# Reading a nanobody interface, mutation by mutation

The target is an RNA-binding S4 domain-containing protein, and the starting design is a nanobody modelled against it.

Target sequence: METPDKCRIDKWLWAVRLFKTRSVAAEAVSSGKVKVDGDNVKSAYLLTVGRTVTIRKGPVTYTYLVKGLIEKRVGAPIAVTMYDDQTPEDELLKLQVKELLPTAFRPRGTGRPTKKERRDIDRYRGSE

Starting nanobody: EVQLVESGGGLVQAGGSLRLSCVASGIISSNSALAWYRQPPGNERDWVATIFLGNTGYADSVKGRFTVSRDNAKNTLYLQMNSLEPEDTATYYCWDNQYDIWGQGTLVTVSS

Predicted structure:
Amino acid sequence: METPDKCRIDKWLWAVRLFKTRSVAAEAVSSGKVKVDGDNVKSAYLLTVGRTVTIRKGPVTYTYLVKGLIEKRVGAPIAVTMYDDQTPEDELLKLQVKELLPTAFRPRGTGRPTKKERRDIDRYRGSE
Amino acid sequence: EVQLVESGGGLVQAGGSLRLSCVASGIISSNSALAWYRQPPGNERDWVATIFLGNTGYADSVKGRFTVSRDNAKNTLYLQMNSLEPEDTATYYCWDNQYDIWGQGTLVTVSS
Repeated sequence: METPDKCRIDKWLWAVRLFKTRSVAAEAVSSGKVKVDGDNVKSAYLLTVGRTVTIRKGPVTYTYLVKGLIEKRVGAPIAVTMYDDQTPEDELLKLQVKELLPTAFRPRGTGRPTKKERRDIDRYRGSE
Repeated sequence: EVQLVESGGGLVQAGGSLRLSCVASGIISSNSALAWYRQPPGNERDWVATIFLGNTGYADSVKGRFTVSRDNAKNTLYLQMNSLEPEDTATYYCWDNQYDIWGQGTLVTVSS
């Protein structure tokens, strides 16, 4: 089966599980929280392999290198093959300030916490 | 009638290495996702590594130590496991996304 050479960024963000829904992904792109190679783009921007996607989520800006394109939402173990998480440690330290204050928590999408860890912490903290 | 058969499990000392194989007995698309999972004794099955469209992904607990690869000519999925720890002790399963099928598993025991 052939894979697409280009994919809408809002569709890709949803397909690789970086956003829960396509409309939330499109909103994040349109509001400038998601950038491609440092530039604002429209939600219909056609993404290609090798682009760098940044996502601002709270105090942290996450950085992802696009490794592959898919147009259907897949499970997390497959989704993580489609990008390389290149978020600098300095950005991740912003979450670790909360860990030094005993209730620190990292959101899903950083590639660090497990689903079990996130669920337990989310119930306690109410994040999501 | 596609079947997956794992092999290569066994007893190994901590710090050692082991290579697992998973041979498919039927046609599996080169574009199919193939993955390794493991089930530690008394625990749930955990994701380990996936290969999909020539790209790989790993659970945080195995990054840098494990390498998943695929030989399409031999219809075989591999898992190279280095720097093994007792916590890696589990039954290892291969999984094919196209048919949603599992192998029977191969036991890996890492002794301290």

All structures and binding effects here come from computation, not experiment. Numbering runs sequentially along each chain, without an antibody scheme.

The nanobody sits on a helical stretch of the target, P77 to M82. From CDR2, T50 hydrogen-bonds to the backbone of target P77, F52 lies against I70, I78, T81 and M82, and N55 and T56 hydrogen-bond to K67 on a strand. Framework residue W47 covers target P77 and V80, while A33 in CDR1 and W95 and N97 in CDR3 gather around target I78.

Each step mutates the best design so far and is judged against it.

## Step 1: N55S

Binder N55 hydrogen-bonds to the backbone of target K67 and rests against K67 and T81. With serine, predicted affinity is much lower, and no reliable pose emerges. The shorter side chain probably cannot reach the same backbone partner.

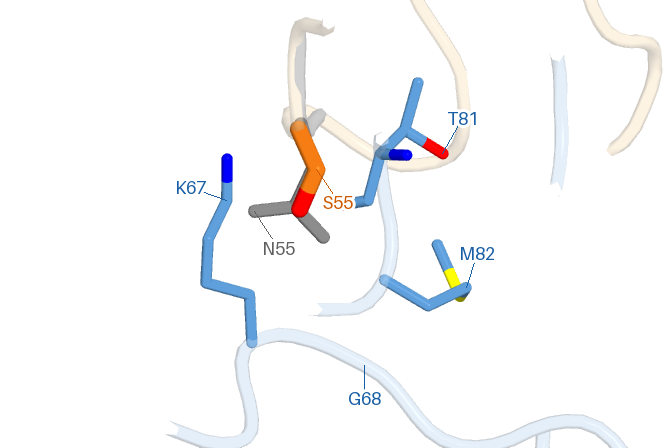
N55S overlaid on the earlier pose near K67 and T81, with the old side chain gray, the new one orange and target residues blue. Each close-up shows one of several predicted models, with close polar atoms joined by dashes; some don't hold up in repeat predictions, and the text doesn't count them.

## Step 2: L53R

L53, in CDR2, touches target T3 and M82. Arginine is predicted to impair binding severely, leaving the nanobody without a dependable placement. A long, charged side chain may be a poor substitute for leucine's compact nonpolar surface.

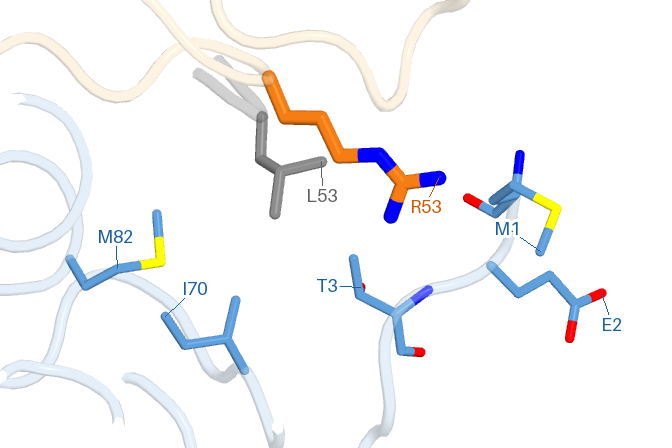
L53R overlaid on the earlier pose, near target T3 and M82.

## Step 3: T50E

Besides its hydrogen bond, binder T50 packs against target P77, I78 and T81. The glutamate variant is far less likely to bind, by the model, and its pose is uncertain. Glutamate cannot replace the hydroxyl as a hydrogen-bond donor, and probably buries a charge.

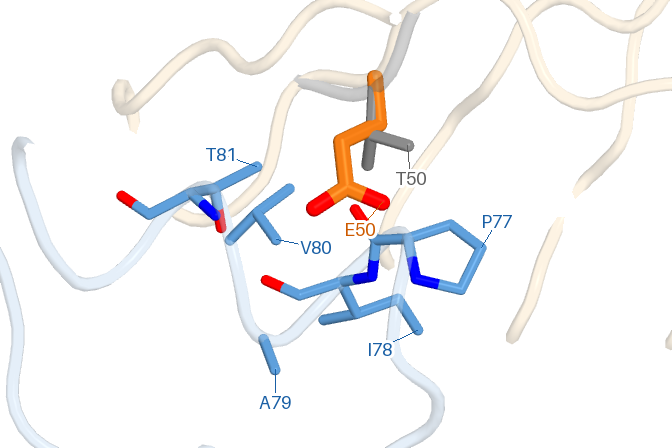
T50E overlaid on the earlier pose, near target P77, I78 and T81.

## Step 4: G57N

G57, in CDR2, only grazes target V80 and T81. Predicted binding is sharply reduced with asparagine, and no convincing complex forms. The amide may be too large or too polar for this gap.

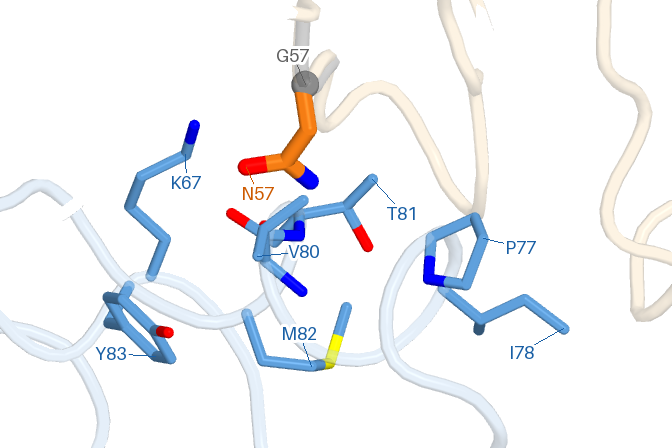
G57N overlaid on the earlier pose, near target V80 and T81.

## Step 5: A33L

The methyl group of binder A33 meets target I78. Leucine makes predicted affinity much lower, with no trustworthy pose. Although it is chemically a natural partner for isoleucine, it probably lacks room. The starting design remains the best so far.

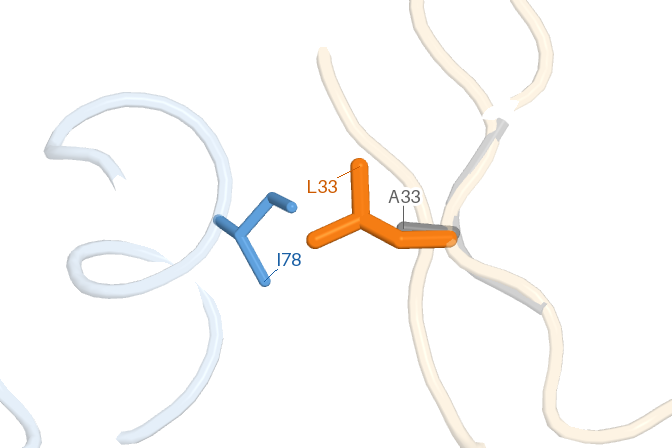
A33L overlaid on the earlier pose, beside target I78.

## Step 6: N97D

N97, in CDR3, also leans on target I78. Aspartate is predicted to improve binding, and N97D is carried forward. The pose shifts, but D97 keeps the same partner. A similar shape with added negative charge might suit this lysine- and arginine-rich target, though no salt bridge appears to confirm that.

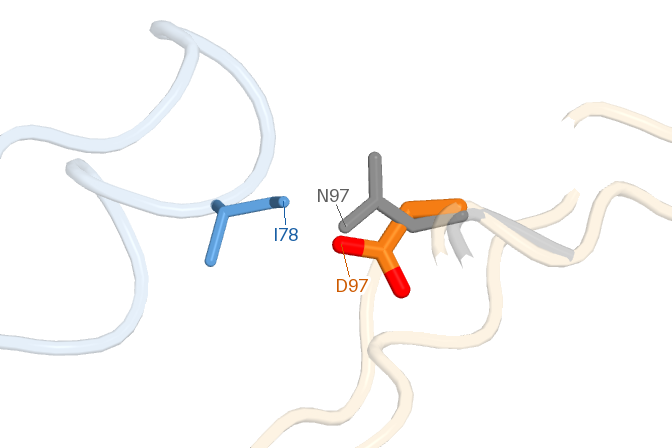
N97D beside target I78, with the old binder overlaid on the new pose.

## Step 7: A33G

This mutation removes the binder methyl group that touches target I78. Predicted affinity is higher, giving A33G+N97D as the best design so far. G33 hardly reaches I78, but the pose adjusts and binder W95 gains contact with target P77. Giving up a small contact seems to let the surrounding surfaces settle better.

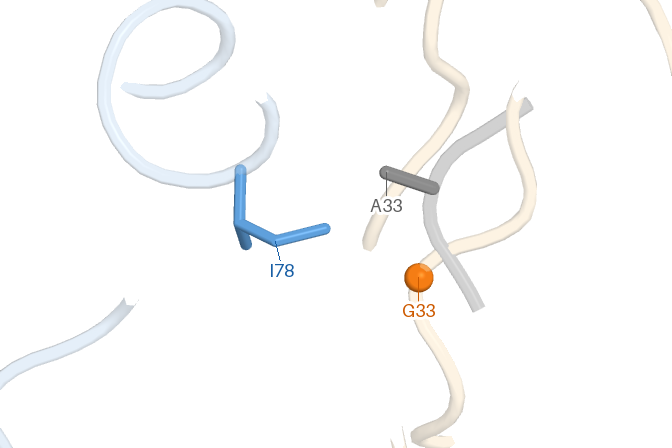
A33G beside target I78.

## Step 8: Q98E

Q98, in CDR3, has no stable contact with the target. With glutamate, predicted binding is reduced, so glutamine stays. E98 makes no stable contact either, although the pose moves and binder W95 picks up target I78. The contacts do not explain the loss, but added negative charge evidently does not help everywhere.

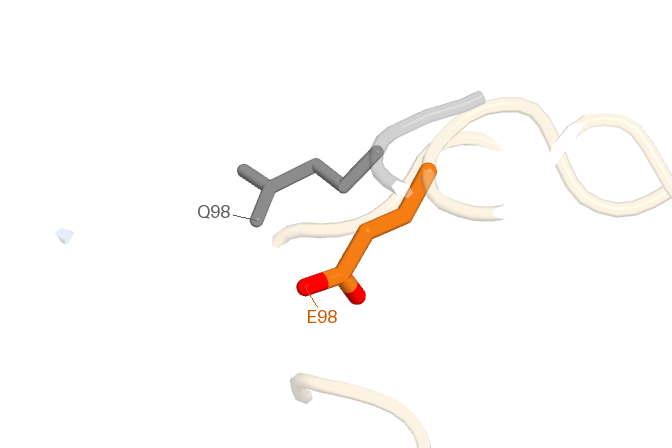
Q98E, with no target residue close enough to draw.

## Step 9: G33N

Binder G33 just brushes target I78. Asparagine leaves the design much less likely to bind, by the model, and without a reliable pose. A polar side chain fares as poorly as leucine did, which points to size as the problem.

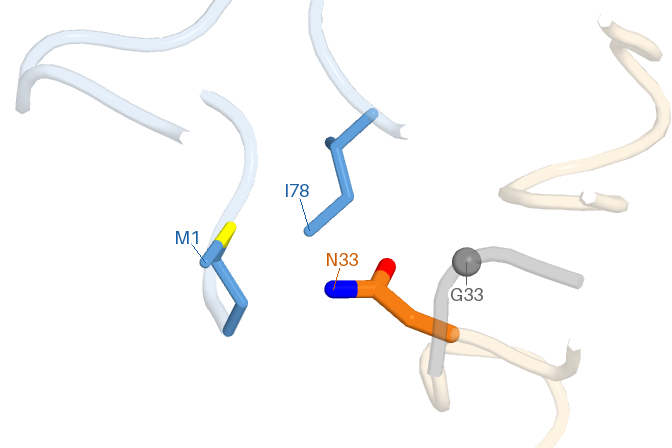
G33N with target M1 and I78.

## Step 10: L53Y

In the current pose, binder L53 rests on target T3. Tyrosine is predicted to impair binding and is dropped. The pose shifts as the ring contacts both M1 and T3. The target's N-terminus may be too mobile to reward extra contact, and leucine now outperforms two larger, more polar replacements.

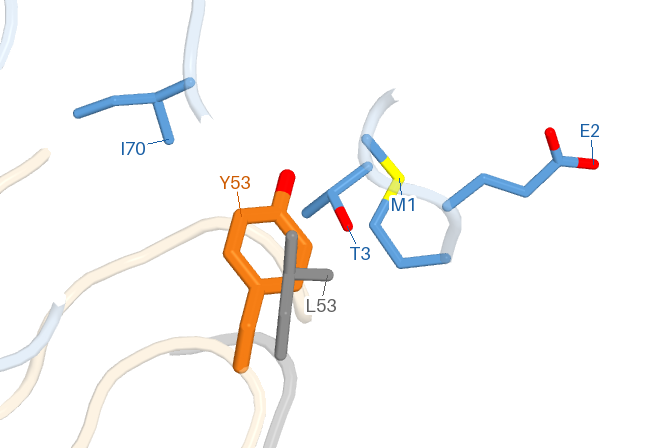
L53Y near target M1, E2 and T3.

## Step 11: F52Y

Binder F52 fills the largely nonpolar patch of target I70, I78, T81 and M82. With tyrosine, predicted binding is essentially unchanged, and phenylalanine is retained. Y52 keeps the same partners despite a shift in pose, suggesting that the ring does the work and the hydroxyl adds little.

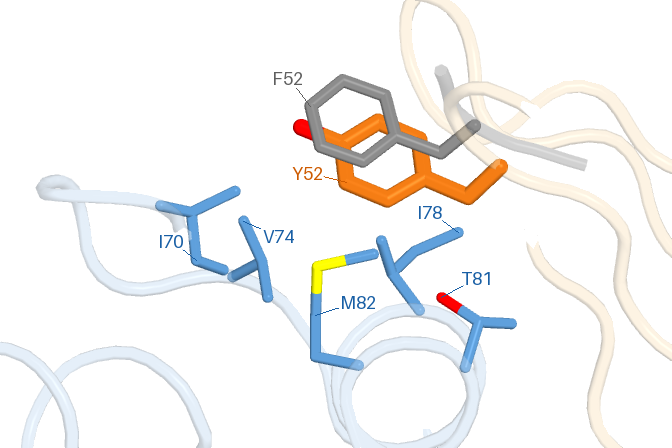
F52Y among target I70, I78, T81 and M82.

## Step 12: G57A

Binder G57 now makes only glancing contact with target T81. Alanine gives higher predicted affinity, so A33G+G57A+N97D becomes the best design so far. In the adjusted pose, A57 packs against V80 and T81. A methyl group apparently fills a small hollow that could not accommodate asparagine.

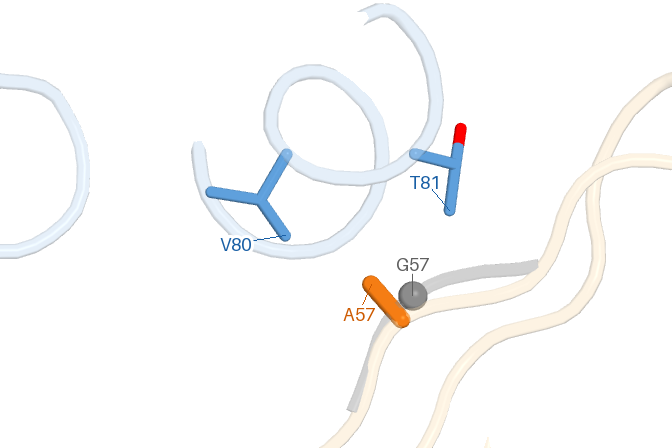
G57A beside target V80 and T81.

## Step 13: D97L

Binder D97 lies against target I78. Predicted binding is greatly reduced with leucine. L97 still touches I78, but the pose changes and binder W95 loses target P77. The larger, nonpolar side chain may displace the nanobody, and it also removes a potentially useful charge.

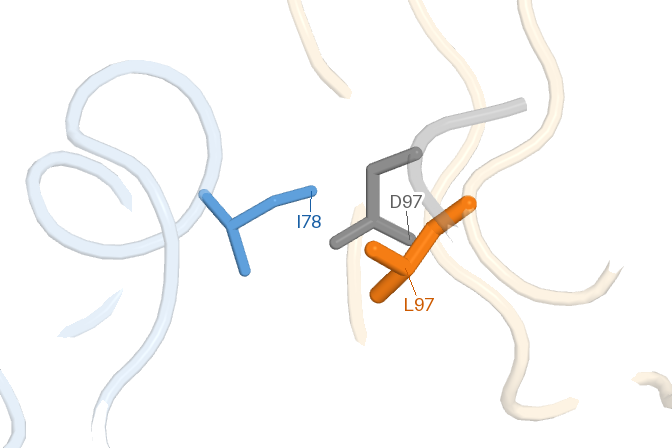
D97L beside target I78.

## Step 14: N31K

N31, in CDR1, contacts target M1 and hydrogen-bonds to its backbone. Lysine leaves predicted affinity about the same and is not adopted. The pose shifts, the hydrogen bond disappears, and K31 only skims M1 and E2. That bond at the chain's end probably contributes little.

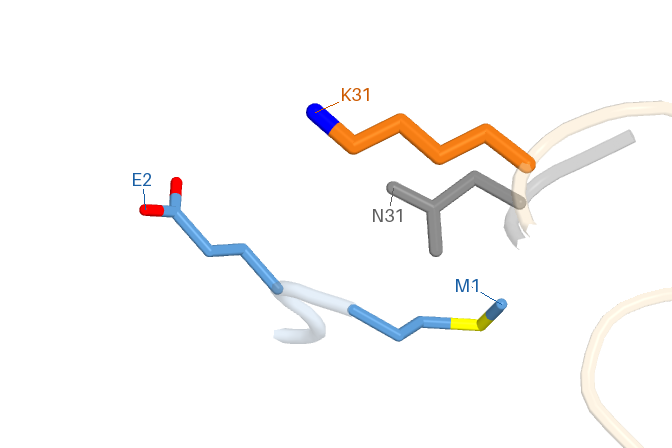
N31K near target M1 and E2.

## Step 15: D97H

Histidine now replaces binder D97, the neighbour of target I78. This variant is far less likely to bind, by the model. H97 retains I78, and the shifted pose brings binder L53 onto target M82. As with leucine, greater bulk and lost charge are both plausible causes.

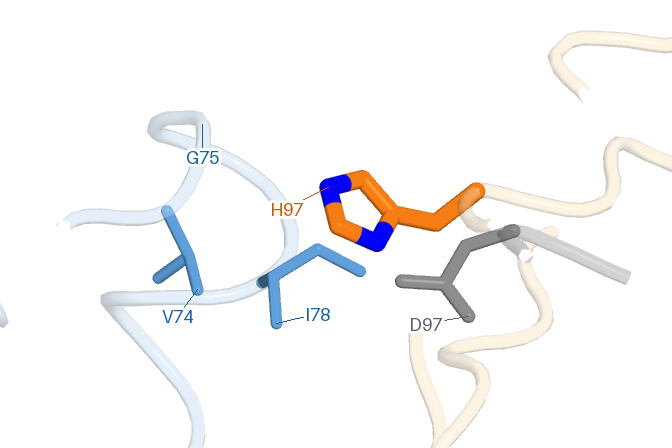
D97H near target V74, G75 and I78.

## Step 16: G33M

Methionine puts a long, flexible side chain where binder G33 barely reaches target I78. Predicted affinity is far lower, and the model finds no secure placement. Flexibility apparently cannot make up for the lack of space.

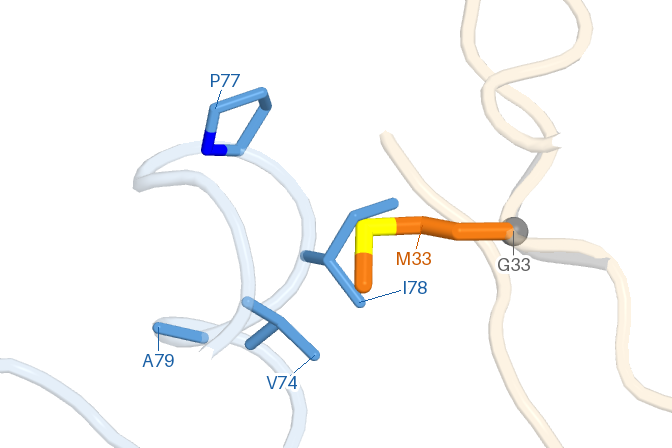
G33M overlaid on the earlier pose, near target P77, I78 and A79.

## Step 17: G33Y

Tyrosine places an aromatic ring at the same binder position, opposite target I78. It is predicted to impair binding heavily, again without a credible pose. Every side chain tried here that exceeds alanine in size fares badly, consistent with crowding against the helix.

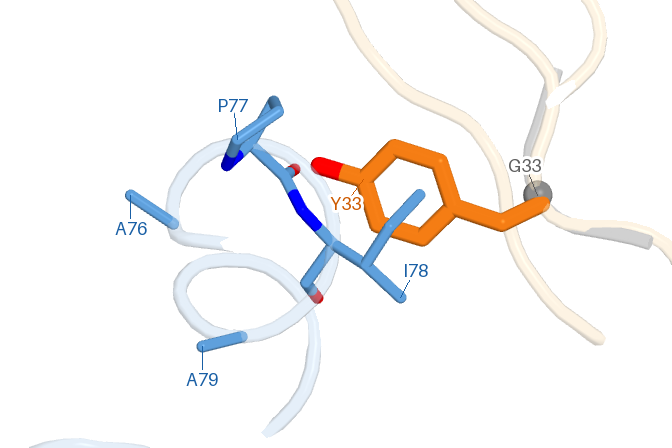
G33Y overlaid on the earlier pose, near target A76, P77 and I78.

## Step 18: S30N

S30, in CDR1, lightly touches target M1. With asparagine, predicted binding is more or less unchanged, and serine stays. N30 has no lasting target contact, so this position seems peripheral.

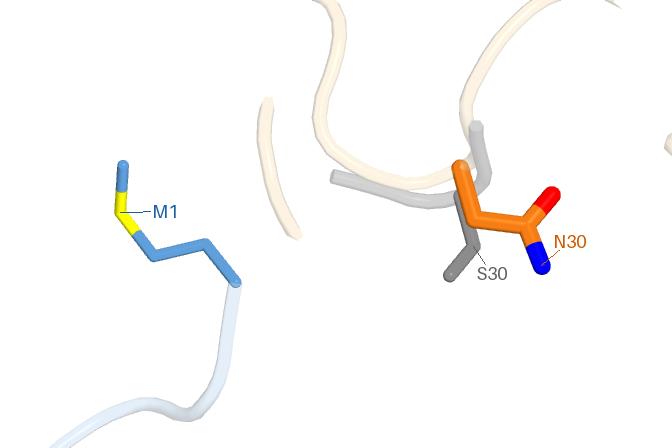
S30N near target M1.

## The final design

The best design overall is A33G+G57A+N97D. Its predicted binding is far better than that of the starting nanobody, and the model is confident in its interface.

Final nanobody: EVQLVESGGGLVQAGGSLRLSCVASGIISSNSGLAWYRQPPGNERDWVATIFLGNTAYADSVKGRFTVSRDNAKNTLYLQMNSLEPEDTATYYCWDDQYDIWGQGTLVTVSS

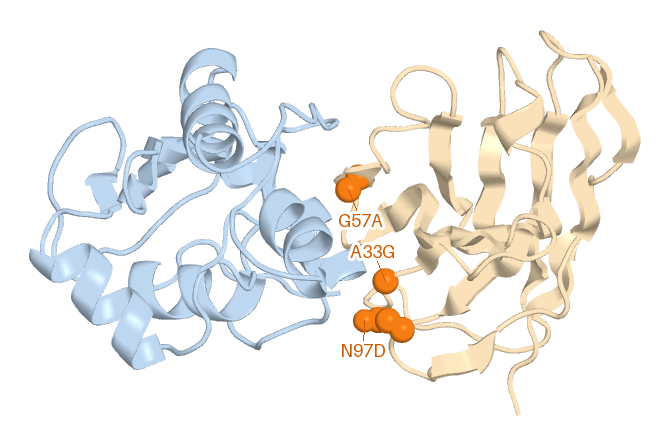
The final complex, with the target pale blue, the binder pale orange and side chains that differ from the start as orange spheres.

## What this target wants from a binder

The predictions favor a close fit around the target helix from P77 to M82, carried mainly by CDR2. Binder position 52 suits an aromatic ring, either phenylalanine or tyrosine. T50, N55 and T56 supply hydrogen bonds at target P77 and K67, while W47 and W95 cover target V80 and P77, although T56 and both tryptophans were never varied.

Small side chains are preferred around this core: glycine at binder position 33 to leave room for target I78, alanine at 57 against V80 and T81, and aspartate at 97. Leucine is the best residue tried at 53, and positions 30 and 31 appear tolerant.

The predictions argue against anything larger than alanine at 33, glutamate at 50 or 98, arginine or tyrosine at 53, serine at 55, asparagine at 57, and leucine or histidine at 97. Here, matching the available space seems to matter more than adding contacts.